# Tuning a minibinder against a Propionibacteriaceae methyltransferase

The target is a SAM-dependent methyltransferase from Propionibacteriaceae, possibly just one domain of it: MSAQRAAAQCWQAIAAVLTGERPEPPARPDWRADSVADWLVSLGWDRQALGERRRHCQQERLVWPDRLPDDLASGLEFARYSALLAEVRRLLGVDGLPSAIHHGPRIIGPAEERLLREVPPHSVQS

The starting minibinder has 64 residues: SNEKFVKEIKRVLKLTDKQFARAKRQADRVVSKYGNIDEAYIDEKNREYTFATEPGFVITYKVQ

In silico complex, binder last:
């Protein structure tokens, strides 16, 4: 169903940009930031783990949040996704950090490299 | 906001006034379409700059 699928896509997009992985979304996703945050914590991505990932990416000149995969971006309810992501980042302590300006090219990390290697995704099939 | 990113881009890449104005428009367009800019990358060698937004969009421009 489109409403349930829209929420699942949004959850997966949030996980993808915060962790670089595409974990299977839960069976009954809602639009609550605390639900998404609890899910990420259950996968091992708590405040400490995400903070460590962000610091690692900054040290290595990797973009974080990660680039949103094109197939997850297609048809995404952008305003809803953006608002939910911002709240999840706040709940997990990875919001409001000082903006960064890096001198030198960005580094394509393993998560983005995997995406680029896997050939353009098929059109939406769900 | 974007001002600090575009000013540093101008300084590092030694942008002309016209190039600086273009970079400002590009940053504003990025924010309008893809959310707030969280990080920027300035590649002096290739004369490129990249904006990375909070929602996970990464947009690269070459100095024209």

The binder's first strand pairs with the target's backbone from Ala100 to Gly104, and its first helix rests on target Ile101 and His103. Binder residues 55 to 58 reach a largely hydrophobic surface including target Val63, Leu68, Phe78 and Tyr81. All structures and outcomes here are computed, with nothing measured in a lab.

## D38Q

Is any binding penalty predicted from D38Q? None; it brings a large bonus and is kept. Like Asp38, Gln38 pairs its backbone with target Ala100. The longer, neutral side chain also packs against target Leu97 and hydrogen-bonds to the backbone of Leu97 and Pro98, plausibly securing this end of the strand.

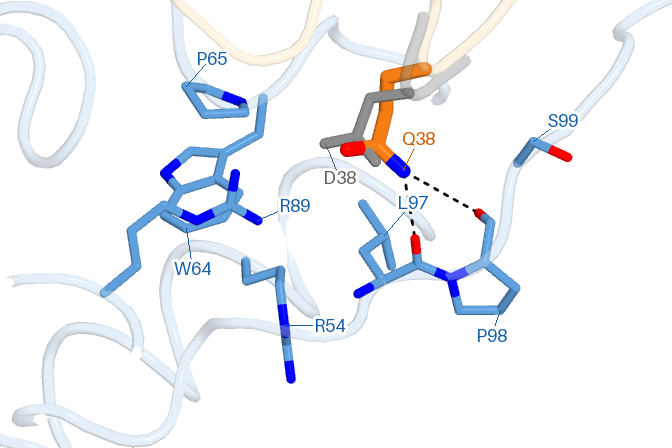
D38Q near target Leu97 and Pro98, with the old side chain gray, the new one orange and target residues blue. In every panel, a dashed line is a polar contact in that particular model; only those that persist from model to model count as bonds in the text.

## D43W

Does D43W make the modelled association less stable? Yes, much less. Asp43 sits against target Pro105, just past the paired stretch of strand. With tryptophan there, the model cannot place the binder reliably, perhaps because the double ring needs too much room.

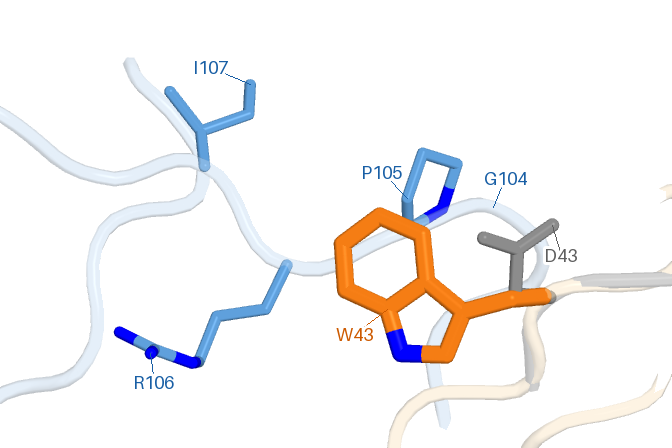
D43W laid onto the earlier pose, near target Pro105 and Arg106.

## Y41F

Compared with the best design so far, does Y41F improve predicted binding? Yes, and it is kept. Phe41 packs against target Val63, His102 and Arg106 just as tyrosine does, so the hydroxyl seems dispensable. Nearby, binder Glu39 gains hydrogen bonds to target His102 and the Trp64 backbone, which may contribute.

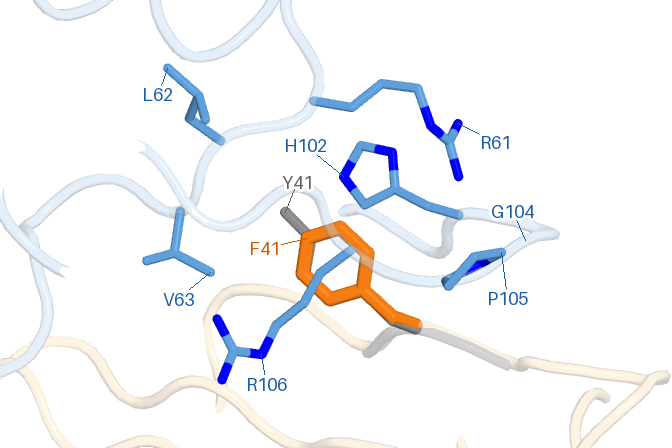
Y41F among target Val63, His102 and Arg106.

## D43Y

Is predicted binding gained or reduced with D43Y? Sharply reduced. Replacing the aspartate beside target Pro105 again leaves no trustworthy pose. Either aromatic bulk fits poorly here or the acidic group itself matters.

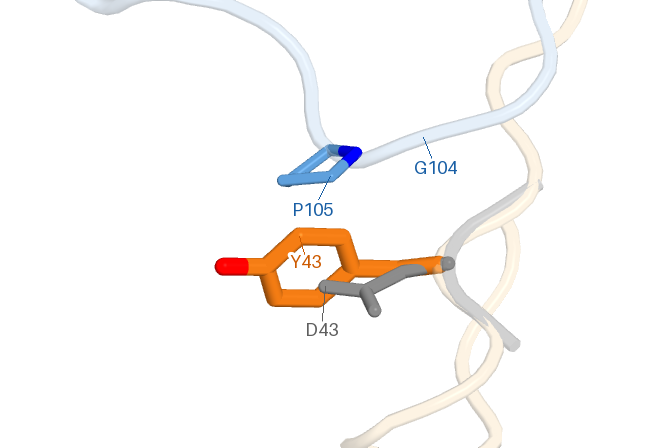
D43Y laid onto the earlier pose, beside target Gly104 and Pro105.

## E39P

Which is expected to bind more strongly, E39P or the best design so far? The best design so far. Pro39 packs against target Ala100 and His102 but gives up the glutamate's hydrogen bonds. Binder Gln38 also loses its bonds to target Pro98 and Ala100, suggesting that proline's rigid ring disturbs the strand pairing.

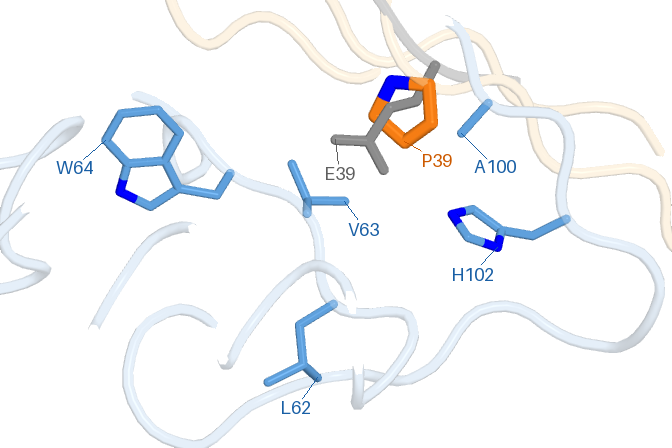
E39P near target Trp64, Ala100 and His102.

## Y34G, F57M and I59T

Do Y34G, F57M and I59T carry a predicted penalty? None, and no bonus either, so they are set aside. Met57, on the third strand, keeps phenylalanine's contact with target Phe78 but loses Leu68 and Ala73. Before and after, binder position 34 only grazes Phe78 and position 59 has no lasting contact. New packing by binder Phe41 on target Arg61, and binder Pro55 on target Ser82, may compensate.

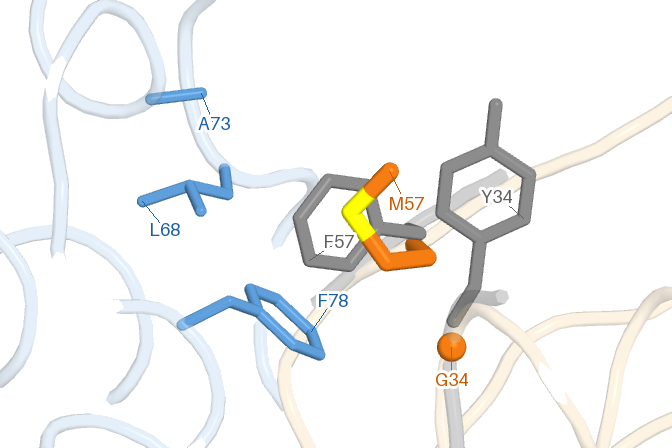
F57M and Y34G with target Leu68, Ala73 and Phe78.

## Y34F

Does Y34F destabilize the modelled complex? No, stability is about the same, and Tyr34 stays. Either ring, on the binder's second helix, only brushes target Phe78, so the hydroxyl probably has little to do at the interface.

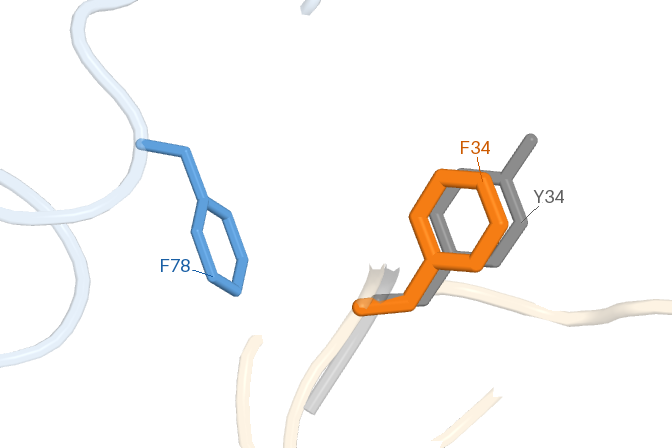
Y34F near target Phe78.

## D43P

Does D43P improve on the best design so far? No, predicted binding declines steeply. The aspartate's contact with target Pro105 gives way to an uncertain placement of the whole binder. Proline is small, so bulk alone cannot explain all three swaps here; the strand may need aspartate's polarity or backbone geometry.

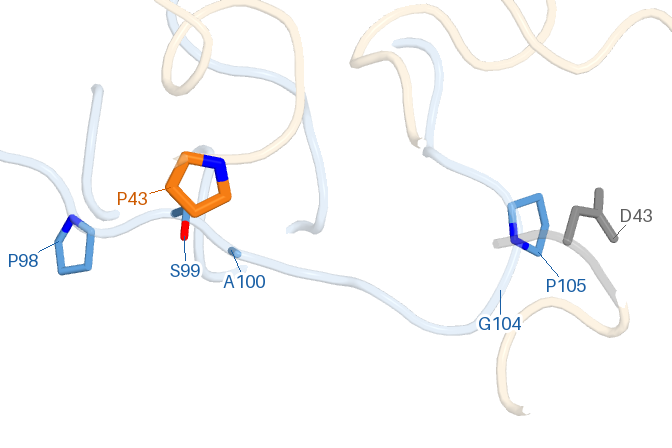
D43P laid onto the earlier pose, with target Gly104 and Pro105.

## F57A

With F57A, is computed binding gained or reduced? Reduced. Phe57 spans target Leu68, Ala73 and Phe78, whereas alanine holds no steady contact. Since methionine is tolerated alongside other swaps, the need seems to be hydrophobic reach rather than a ring specifically.

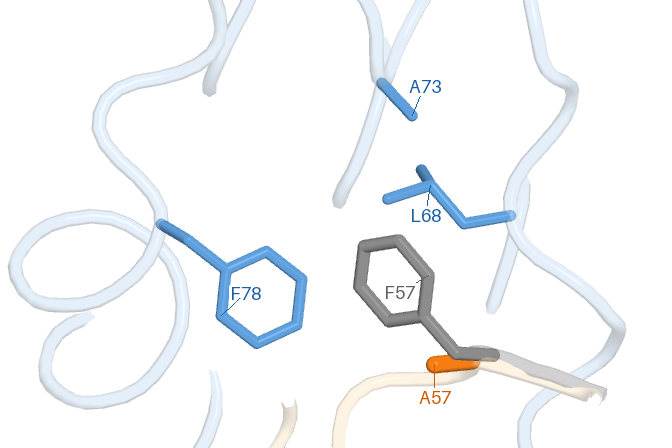
F57A facing target Leu68, Ala73 and Phe78.

## K33F, G35L and Y61W

How does the variant with K33F, G35L and Y61W rank in predicted binding? Far below the best design so far, with no dependable pose. Binder Lys33 and Gly35 scarcely meet target Phe78, and binder Tyr61 has no steady contact, so the interface offers little explanation. Losing a loop glycine might strain the fold, but no swap is tested alone.

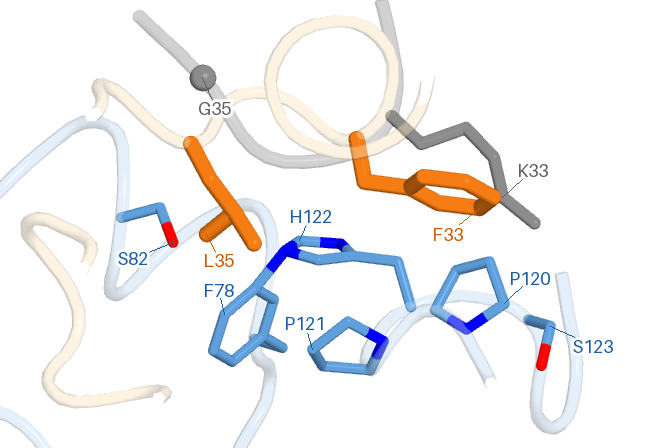
K33F and G35L with target Phe78 and Ser82.

## Q38D, P55F and I59F

Is there a predicted cost to Q38D, P55F and I59F? None; binding is expected to improve, and all three are kept. In the binder's loop, Phe55 retains proline's packing on target Phe78 and backbone bond to Tyr81, while trading packing on Tyr81 for Ser82 and Leu85. The restored Asp38 exchanges glutamine's contacts with target Leu97 and Pro98 for a salt bridge to Arg89. Position 59 still makes no steady contact. The larger hydrophobic surface at 55 is a plausible contributor, but the credit cannot be divided.

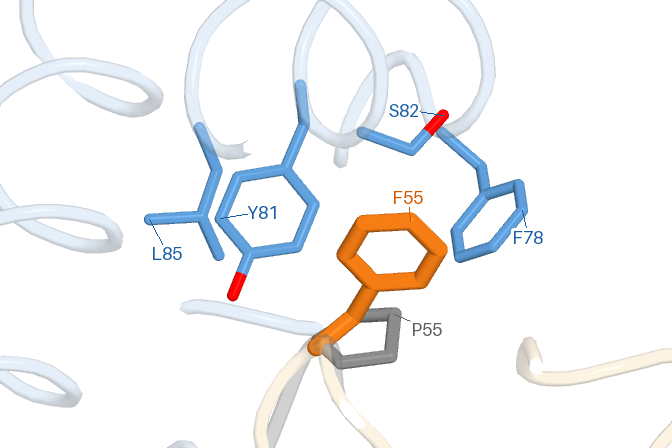
P55F against target Phe78, Tyr81, Ser82 and Leu85.

## V12I, F55M and F57L

Do V12I, F55M and F57L make the predicted association less stable? Yes, far less, and the pose becomes uncertain. Binder Val12 hardly reaches target His103, but Phe55 and Phe57 both pack against target Phe78. Removing both rings may weaken that cluster, though the helix swap could also matter.

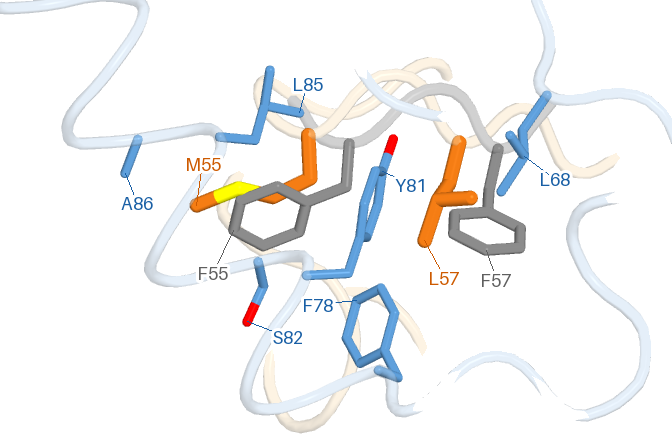
F55M and F57L near target Leu68, Phe78 and Leu85.

## F41E

Is predicted binding better with F41E than with the best design so far? No, it is much worse, with no credible pose. Phe41 packs against target Arg61, Val63, His102, Pro105 and Arg106. Two arginines might seem to invite an acid, but this spot apparently favors the flat ring that phenylalanine and tyrosine share.

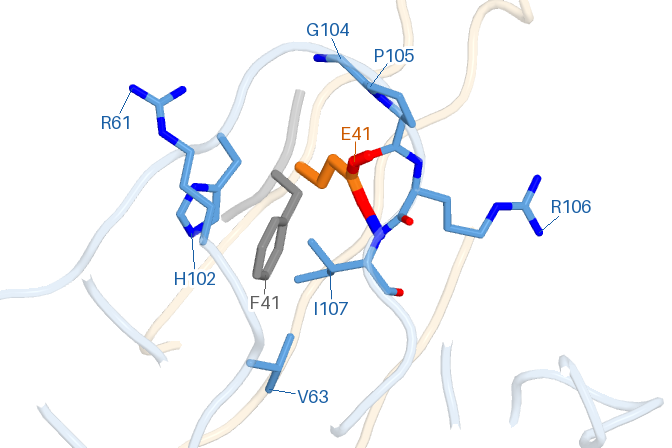
F41E among target Arg61, Val63, His102, Pro105 and Arg106.

## E54V

Does E54V gain or lose binding in the model? It gains, and the swap is kept. Both residues at this loop position hydrogen-bond to target Arg89 through their backbone, and binder Asp38 actually loses its salt bridge to that arginine. The contacts do not explain the gain; branched valine may help shape the loop.

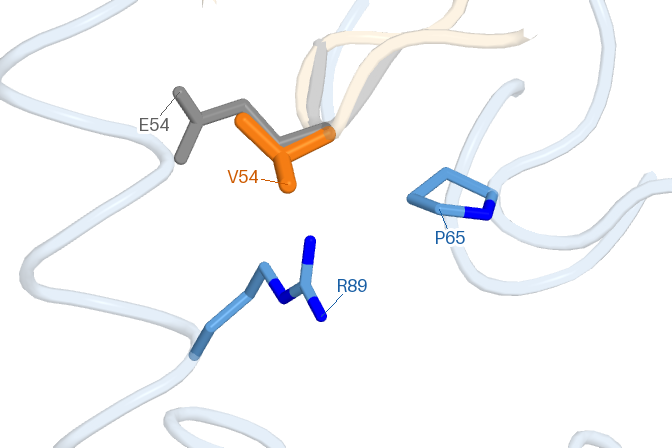
E54V near target Pro65 and Arg89.

## K4E, A52G and V58T

Which has the stronger predicted binding, the best design so far or one with K4E, A52G and V58T? The best design so far, by a wide margin; the variant has no reliable placement. Binder Lys4 hydrogen-bonds to target Ser99, Ala52 skims target Val63, and Val58 packs against target Val63, Arg67 and Arg106. Reversing a charge, loosening a strand with glycine or adding a hydroxyl to a packed site could each be responsible.

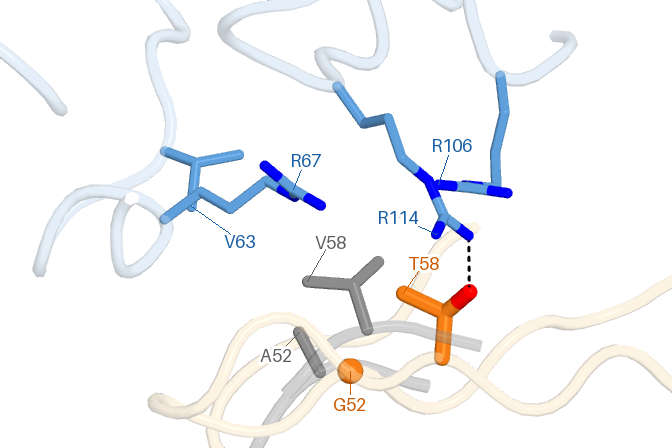
V58T and A52G with target Val63, Arg67 and Arg106.

## I42V, V54A and F55Y

Any predicted penalty from I42V, V54A and F55Y? Yes, a large one, although the backbone bonds at all three positions survive. The shorter Val42 packs on target His103 instead of Ile101, Ala54 still bonds to target Arg89, and Tyr55 adds packing on target Tyr81. Binder Phe41 loses target Pro105, while binder Ala40 picks up Ile101. These modest shifts do not readily account for the drop or single out a swap.

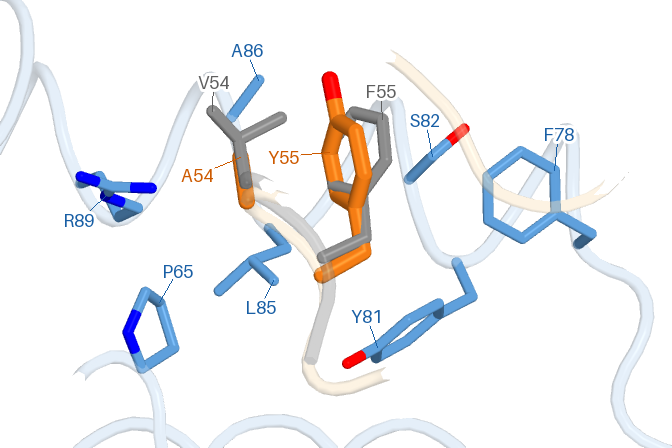
F55Y and V54A near target Phe78, Tyr81, Leu85 and Arg89.

## V54I

Does V54I leave the modelled association less stable? No, it is about the same, and Val54 stays. Isoleucine keeps the backbone bond to target Arg89, though binder Phe41 slips off target Pro105. Either branched, nonpolar side chain seems to suit this loop.

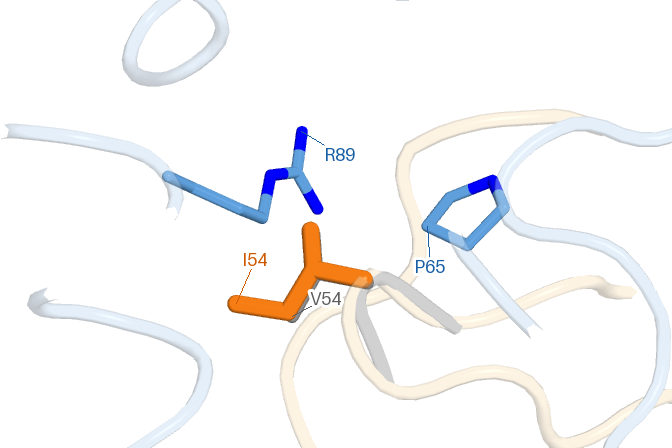
V54I near target Pro65 and Arg89.

## What this target wants

The best design overall carries Y41F, E54V, P55F and I59F, with position 38 back at aspartate. It is predicted to bind far better than the start, through a confidently modelled interface: SNEKFVKEIKRVLKLTDKQFARAKRQADRVVSKYGNIDEAFIDEKNREYTFATVFGFVFTYKVQ

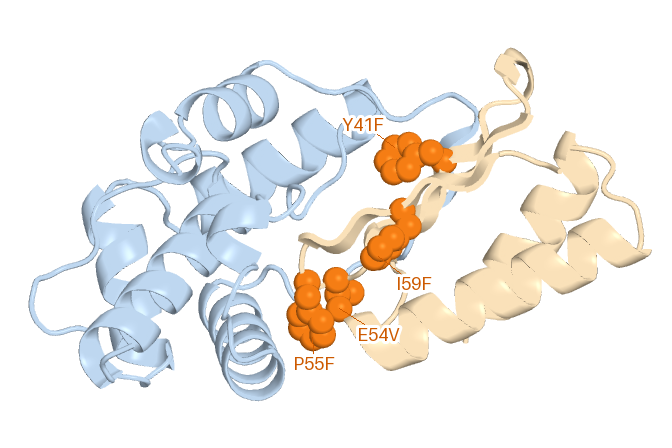
The final complex, with the target pale blue, the binder pale orange and side chains that differ from the start as orange spheres.

The predictions favor an intact binder strand from 38 to 43, paired with target Ala100, His102 and Gly104. Along it, they favor hydrogen-bonding glutamate at 39, an aromatic at 41 (phenylalanine over tyrosine) and aspartate at 43. Glutamine beats aspartate at 38 when tested alone, although the best design has aspartate.

Around target Phe78, they favor a large hydrophobic residue at binder position 57 and valine or isoleucine at 54. Phe55 looks useful, but is only tested alongside other swaps. Binder Phe5, Glu8, Ile42 and Val58 also carry the modelled interface, though none is probed individually.

The swaps to avoid, by these predictions, are proline at 39 or 43, large aromatics at 43, glutamate at 41 and alanine at 57.